The target is an oxidoreductase from Coriobacteriia, possibly a single domain of it.

Target sequence: MADQKYALLVDYTYFSGNHAAEIACKEELGLPLDQFGIKEVEVGPFRKAEGSDGDAWEWFYIPCPTSIFSEHWGTGGDKAGQRPLAVQVEESASMYYGTLEEMQAKMAEFDRPMVLFQL

Starting nanobody, numbered sequentially along the chain: QVQLQESGGGLVQAGGSLRLSCAASGSIFDSYTLGWYRQAPGKQRELVAAIFNYGALYYANSVKGRFTISRDNAANTVYLQMNSLKPEDTAVYYCNVAERVSESRVEDYWGQGTQVTVSS

Co-folded model of the target and the binder:
């Protein structure tokens, strides 16, 4: 239990970018205006795996857990194992939360790239 | 300037495992993307696994559940644990470090590559 690892899995293919996850996490934790549990940011860079311009550098624009999020939903956190509101409000099902093992298995279910955050 | 040295490649039977290492010299990166790419003969180089800024992990679909990327900050080393290897994993594997340094510019560094050959 105290050693259980948790993860957030992001399906950037369907991410809307409407800031709902940021707001939901801020409301759930009662954070001040300038603090975030989830922050939408650019993540990268990387080169495309294939395609006509496979030498081009790319970035994902995705919801990213901050250290605040990890303190609450990571190992030993007061909300560990509890579904974050941010995950519930993403209408496009772009975010998943659970144990690290569950999220690795979840990632393998999809035939598309996804991003995994260990908490 | 960062210099990267890969090691751990070799010949392995299908179903086996290898662990690749990438030792970095020069500056330590907290904000950089650390990646493993591979290139098979006649094919384009493809991203296999990455640790992005903010600790985001990425795996190509072809290696999900079999490969694990990690880093050891004290050793300034990036690893790729490769399990359940298949002949299709045969390629030269390259370590890469990259960072966005301005709106449109990326500074990137590559190792020389290490050969992984998986026999059936």
């Amino acid at each position: 239990m105290a050693d259980q690892k948790y993860a957030l899995l992001v399906d950037y293919t369907y991410f809307s970018g409407n800031h709902a996850a940021e707001i939901a996490c801020k409301e759930e934790l009662g954070l001040p205006l300038d603090q975030f549990g989830i922050k939408e940011v650019e993540v990268g860079p990387f080169r495309k795996a294939e395609g006509s311009d496979g030498d081009a550098w790319e970035w994902f624009y995705i919801p990213c857990p901050t250290s605040i999020f990890s303190e609450h939903w990571g190992t030993g956190g007061d909300k560990a194992g509890q579904r974050p509101l941010a995950v519930q409000v993403e209408e496009s099902a772009s975010m998943y939360y659970g144990t690290l093992e569950e999220m690795q298995a979840k990632m393998a279910e999809f035939d598309r790239p996804m991003v995994l955050f260990q908490l | 300037q960062v210099q990267l040295q890969e090691s751990g490649g070799g010949l392995v039977q299908a179903g086996g495992s290898l662990r690749l290492s990438c030792a970095a010299s020069g500056s330590i990166f907290d904000s950089y993307t650390l990646g493993w790419y591979r290139q098979a003969p006649g094919k384009q180089r493809e991203l296999v696994a990455a640790i992005f800024n903010y600790g985001a992990l990425y795996y190509a679909n072809s290696v999900k559940g079999r490969f694990t990327i990690s880093r050891d900050n004290a050793a300034n080393t990036v690893y790729l644990q490769m399990n359940s290897l298949k002949p299709e994993d045969t390629a030269v594997y390259y370590c890469n470090v990259a960072e966005r340094v301005s709106e449109s510019r990326v500074e990137d560094y590559w190792g020389q590559g290490t050969q992984v050959t998986v026999s059936s």

Every structure and binding effect described here is a computed prediction, and none has been measured.

We begin with E99F and D108I, both in the binder's CDR3. E99 only grazes the target's P45, while D108 rests against its W57. Predicted affinity falls far below that of the parent sequence, meaning the best design so far, which here is the starting nanobody. The variant cannot be placed reliably on the target, so there are no new contacts to read. Trading acids for hydrophobic side chains may be costly here, but the two mutations cannot be separated.

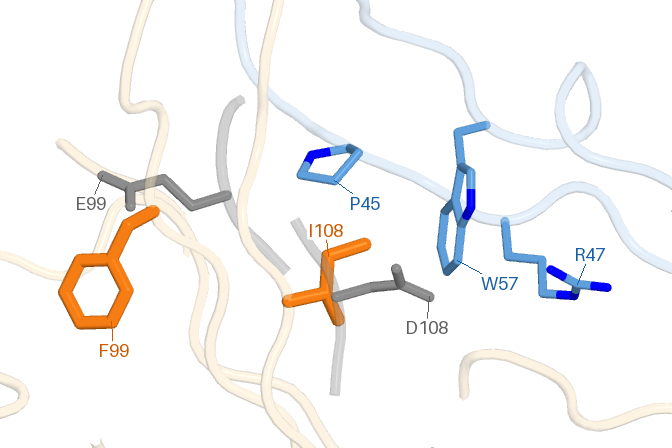
D108I and E99F near the target's P45, R47 and W57, with old side chains in gray, new ones in orange and target residues in blue. Throughout, dashed lines are the polar contacts of just the one model drawn; the description keeps to bonds found in a majority of the models.

The next variant pairs D108I with Y54R in CDR2, where the tyrosine lies against the target's V41 and C64. Honestly, this mutant looks like a large step backward in predicted binding. Its placement is again uncertain. Both variants so far share D108I, which casts suspicion on that mutation without clearing the arginine.

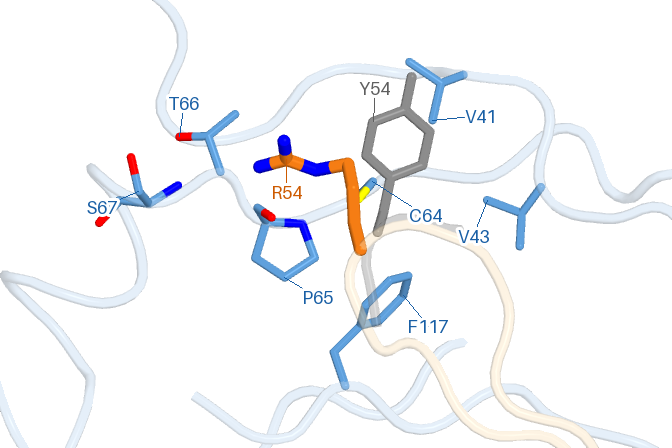
Y54R laid onto the parent's pose, near the target's V41, V43, C64 and F117.

Now consider N53H with Y54F. The binder's N53 hydrogen-bonds to the backbone of the target's E42 and G44, next to where Y54 meets V41 and C64. Binding to the target under these mutations is predicted to be impaired. F54 keeps the tyrosine's contacts, but H53 holds only E42. The binder's T33 and N61 also lose hydrogen bonds, to the target's P45 and D111. Histidine may fit this stretch of backbone less well than the compact amide, though Y54F could contribute.

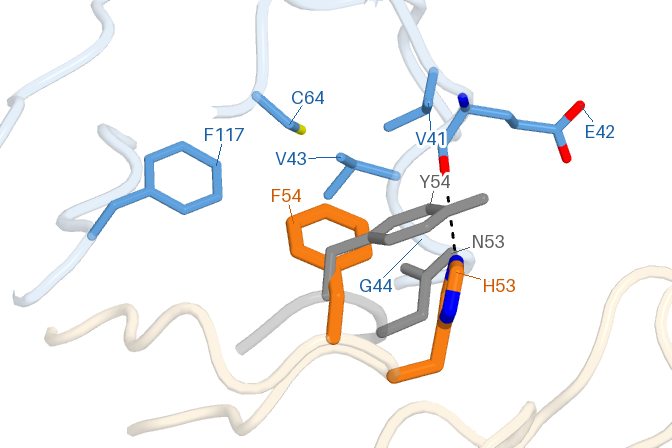
Y54F and N53H beside the target's V41, E42, V43, G44 and C64.

F52H, G55E and A56D all alter CDR2. F52 sits against the target's V43, G44, F46 and F60, G55 brushes its L116, and A56 touches its F117. For this variant, computed binding is much lower, and no dependable complex emerges. A plausible reason is that polar and charged groups must give up water to approach this largely hydrophobic surface, and gain little in return.

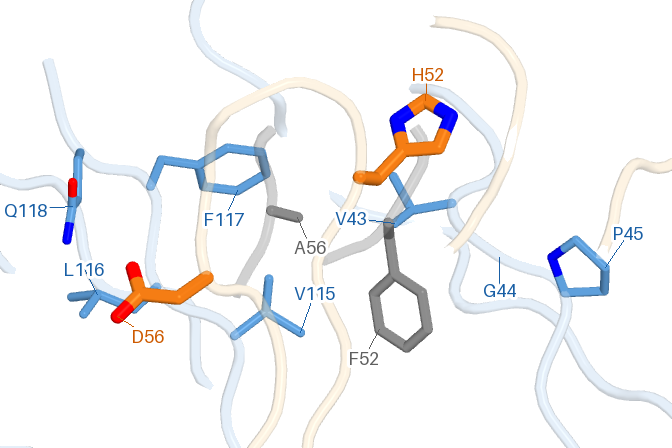
F52H and A56D laid onto the parent's pose, near the target's V43, G44, L116 and F117.

Next come T33W in CDR1 and N96W at the base of CDR3. T33 touches the target's P45 and hydrogen-bonds to the backbone of G44 and P45, while N96 has only glancing contact with its W57. Adding these mutations to the binder should make predicted binding far weaker. The complex is poorly defined. Tryptophan cannot reproduce threonine's short-reach hydroxyl, and either new ring might crowd the interface.

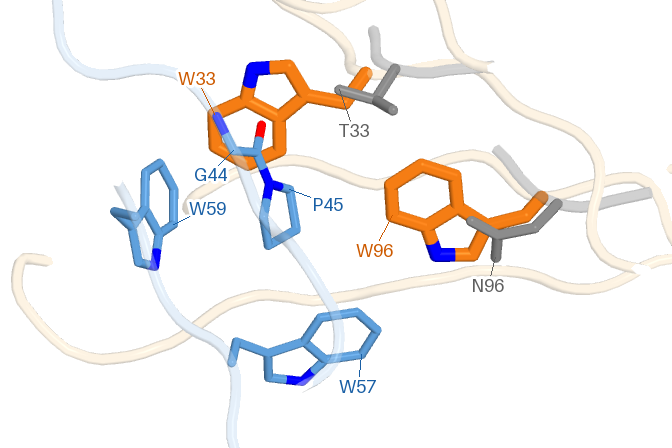
T33W and N96W with the target's G44, P45, W57 and W59.

Another variant combines Y54E, R100N and D108E. Y54 meets the target's V41 and C64, R100 forms a salt bridge with its E42 and leans on W59, and D108 touches its W57. Predicted affinity improves over the parent sequence, and all three mutations are carried forward.

E54 keeps the old contacts and adds the target's V43, while N100 stays on W59 without the salt bridge. E108 still touches W57 and now forms a salt bridge with the target's R47, despite lying near its like-charged E50. Glutamate's extra methylene plausibly supplies the reach, but no single mutation can take the credit.

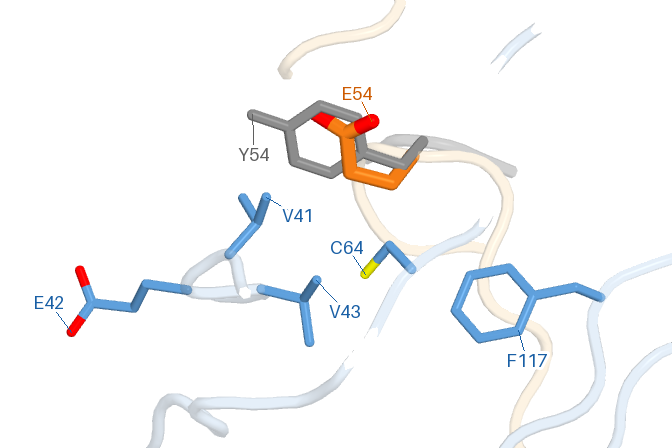
Y54E among the target's V41, E42, V43, C64 and F117.

On this new parent, take G55S and E99Y. The binder's G55 skims the target's L116 and F117, and E99 skims its P45. Honestly, the predicted binding looks like a major step backward, with no trustworthy arrangement of the two chains. Such faint contacts do not explain the loss. Glycine permits backbone angles that other residues resist, so loop shape may be involved.

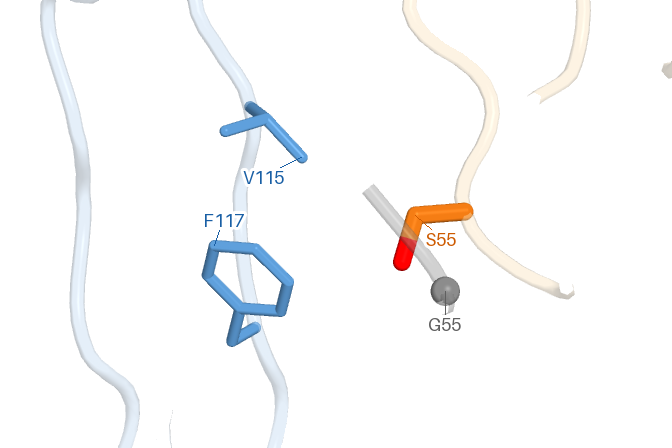
G55S near the target's V115 and F117.

T33S and N53R both change binder residues that hydrogen-bond to the target's backbone: T33 at G44 and P45, and N53 at E42 and G44. T33 also touches P45, and N53 touches V43. Binding under this pair is predicted to be severely impaired, and the binder's position is unresolved. Serine keeps the hydroxyl but loses a methyl that may orient it, while arginine is probably too long to stand in for asparagine.

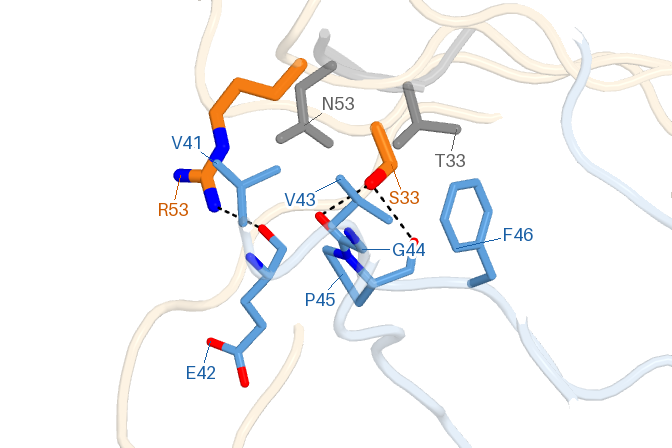
T33S and N53R along the target's V41 to F46.

Back in CDR3, we have A98K and V106I. A98 touches the target's W57, and V106 nestles against its P45, W57 and W59. For this variant, modelled binding is far lower, with no reliable complex to inspect. A long, charged lysine in alanine's small space is the likelier problem, although this pairing cannot establish that.

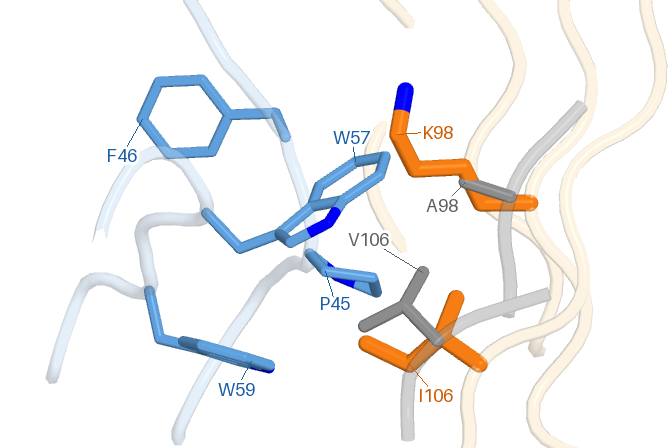
V106I and A98K laid onto the parent's pose, near the target's P45, W57 and W59.

L57V and Y59K lie in the latter part of CDR2. L57 makes a backbone-to-backbone hydrogen bond with the target's L116 and contacts L116 and Q118, while Y59 rests on the helix residue M107. Adding these mutations should weaken predicted binding greatly. The variant finds no convincing position. Valine shortens one nonpolar side chain and lysine replaces a ring with a charge, so lost hydrophobic coverage is a reasonable guess.

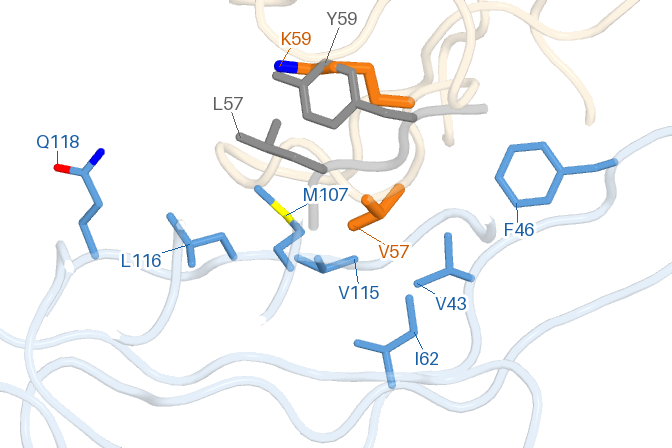
L57V and Y59K near the target's M107, V115, L116 and Q118.

Now F52A and Y58L remove two aromatic rings from CDR2. In the parent, F52 contacts the target's V43, F46 and F60, and Y58 contacts its P113. Predicted affinity rises, and this variant becomes the parent sequence.

A52 touches the target's G44 and F46, and L58 adds F46 while keeping P113. The binder's A50, A56 and Y37 also gain contact with the target's F46, V43 and R47, respectively. Smaller side chains may let the binder settle closer around F46. Notice that a residue with extensive contacts, like F52, can still be replaceable.

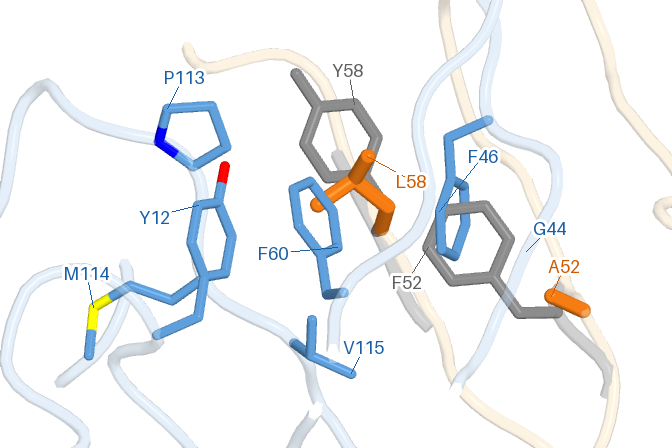
F52A and Y58L around the target's G44, F46, F60 and P113.

Next we combine L58T and V106I. L58 lies against the target's F46 and P113, and V106 against its P45, W57 and W59. Honestly, in predicted binding this mutant looks like a wash, so the parent stays. I106 keeps valine's partners, while T58 retains only F46. The binder's Y37 gains a hydrogen bond to the target's R47, and its K64 loses one to M107, perhaps an even trade. V106I is tolerated here, which points toward A98K in the earlier pairing.

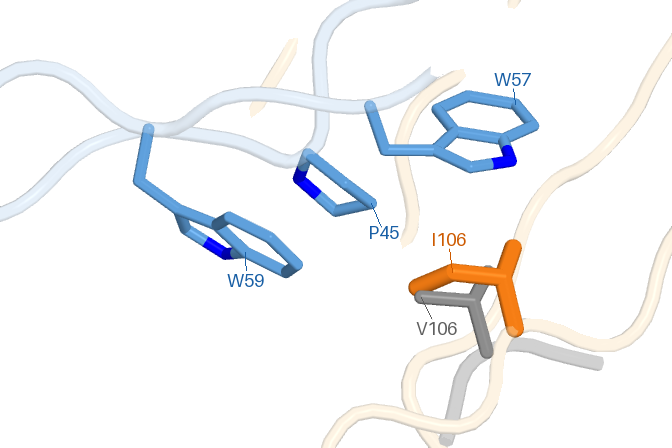
V106I against the target's P45, W57 and W59.

T33M and E108Y replace the threonine that hydrogen-bonds to the target's G44 and P45 and the glutamate that pairs with its R47 and touches W57. Binding under these mutations is predicted to be badly impaired, and the complex cannot be modelled with confidence. Methionine has no hydroxyl and tyrosine has no negative charge, so either loss could be responsible.

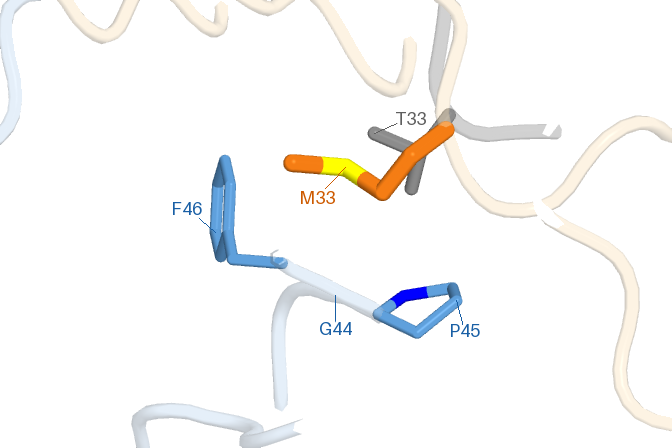
T33M laid onto the parent's pose, beside the target's G44, P45 and F46.

Consider A56Y with L58I. A56 fits against the target's V43 and F117, and L58 against its F46 and P113. For this pair, expected binding is much lower, and the binder's placement is unclear. Tyrosine may simply be too large for the space alanine occupies, though isoleucine's different branching could also matter.

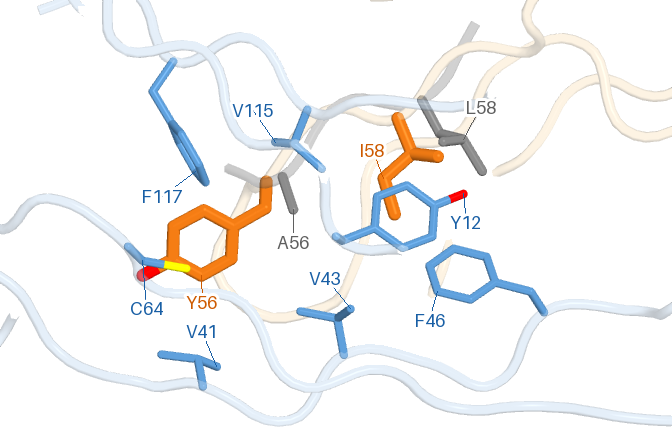
L58I and A56Y near the target's V43, F46, V115 and F117.

Then come L57I and N100L. L57 pairs its backbone with the target's L116 and touches L116 and Q118, while N100 lies on its W59. Adding these mutations should make predicted binding tighter, and both enter the parent sequence.

Each new residue keeps its predecessor's contacts. The binder's L58, however, shifts from the target's P113 to F60 and V115 while holding F46, and Y37 gains a hydrogen bond to R47. Leucine plausibly suits the tryptophan surface better than a polar amide, and isoleucine favors an extended backbone, which may steady the pairing with L116. Their separate contributions are unknown.

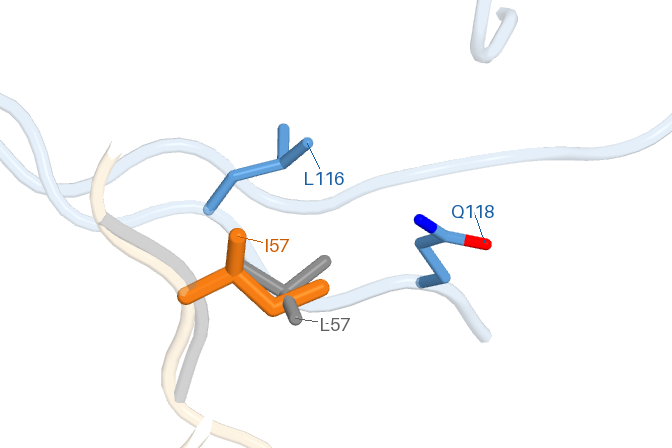
L57I beside the target's L116 and Q118.

L58S and L100V shorten two binder leucines, the first lying among the target's F46, F60 and V115 and the second on its W59. Predicted affinity is diminished relative to the parent. S58 reaches only F46, and V100 touches the target's P45 in place of W59. The shorter side chains probably leave hydrophobic surface uncovered.

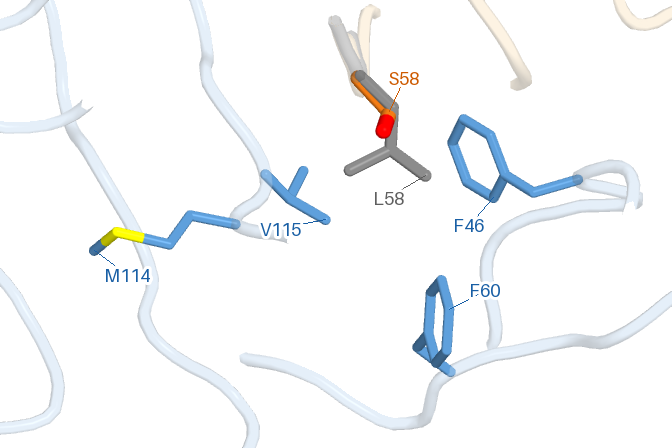
L58S near the target's F46, F60 and V115.

Take G55Y, L58F and V106I together. G55 lightly contacts the target's L116 and F117, L58 meets its F46, F60 and V115, and V106 meets its P45, W57 and W59. Honestly, this mutant looks like a big step backward in modelled binding, and it yields no credible complex. Since V106I was tolerated before, suspicion falls on the new rings, which may distort or crowd CDR2.

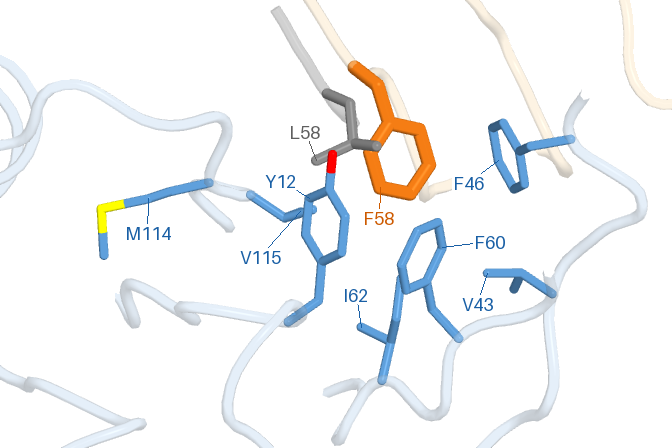
L58F among the target's V43, F46, F60 and V115.

G55R and E108Q change the glycine beside the target's L116 and F117 and the glutamate that engages its R47 and W57. Binding under this pair is predicted to be strongly impaired, with the binder's position left in doubt. Glutamine matches glutamate's size but cannot form a salt bridge, and arginine removes glycine's backbone freedom. Either could explain the result.

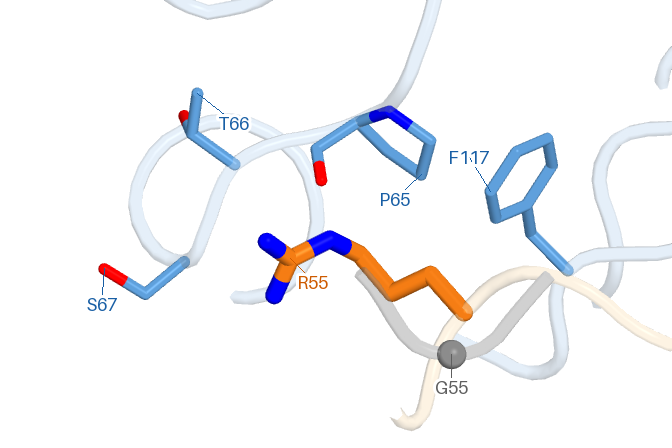
G55R laid onto the parent's pose, near the target's P65, T66, S67 and F117.

The best design overall is therefore the variant that introduced L57I and N100L. Relative to the start it carries F52A, Y54E, L57I, Y58L, R100L and D108E. Its predicted binding is far better, and its interface is modelled with confidence.

Final sequence: QVQLQESGGGLVQAGGSLRLSCAASGSIFDSYTLGWYRQAPGKQRELVAAIANEGAILYANSVKGRFTISRDNAANTVYLQMNSLKPEDTAVYYCNVAELVSESRVEEYWGQGTQVTVSS

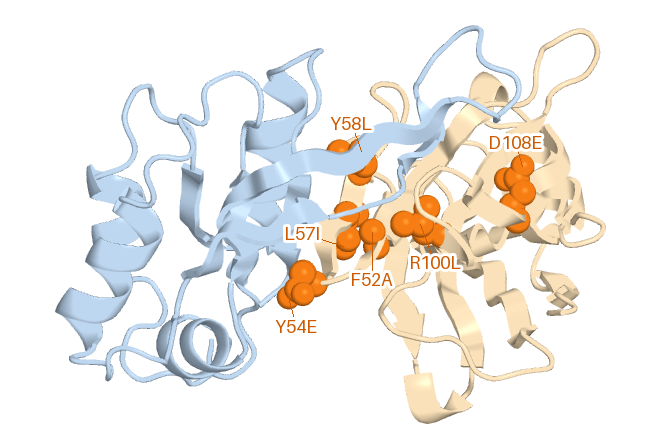
The whole final complex, with the target in pale blue, the binder in pale orange and side chains that differ from the start as orange spheres.

What does this target want from a binder? In CDR2, the predictions favor modestly sized nonpolar side chains: A52 and L58 around the target's F46, A56 against V43 and F117, and I57 alongside L116. Glutamate is accommodated at binder position 54, and Y59 covers the target's M107. In CDR3, they favor A98, L100 and valine or isoleucine at 106 against the target's W57 and W59.

The favored polar contacts come from the binder's T33 and N53, which hydrogen-bond to the target's backbone between E42 and P45, and from E108 and Y37, which engage its R47. The framework residues N61, K64 and T68, never varied, add hydrogen bonds around the target's Q104 and F110 to R112.

The predictions argue against replacing the binder's T33, N53, G55 or E99, removing the negative charge at 108, putting bulk or charge at 56 or 98, and shortening the leucines at 58 and 100 together. Every variant changed several residues at once, so these preferences are better supported as combinations than as rules for single positions.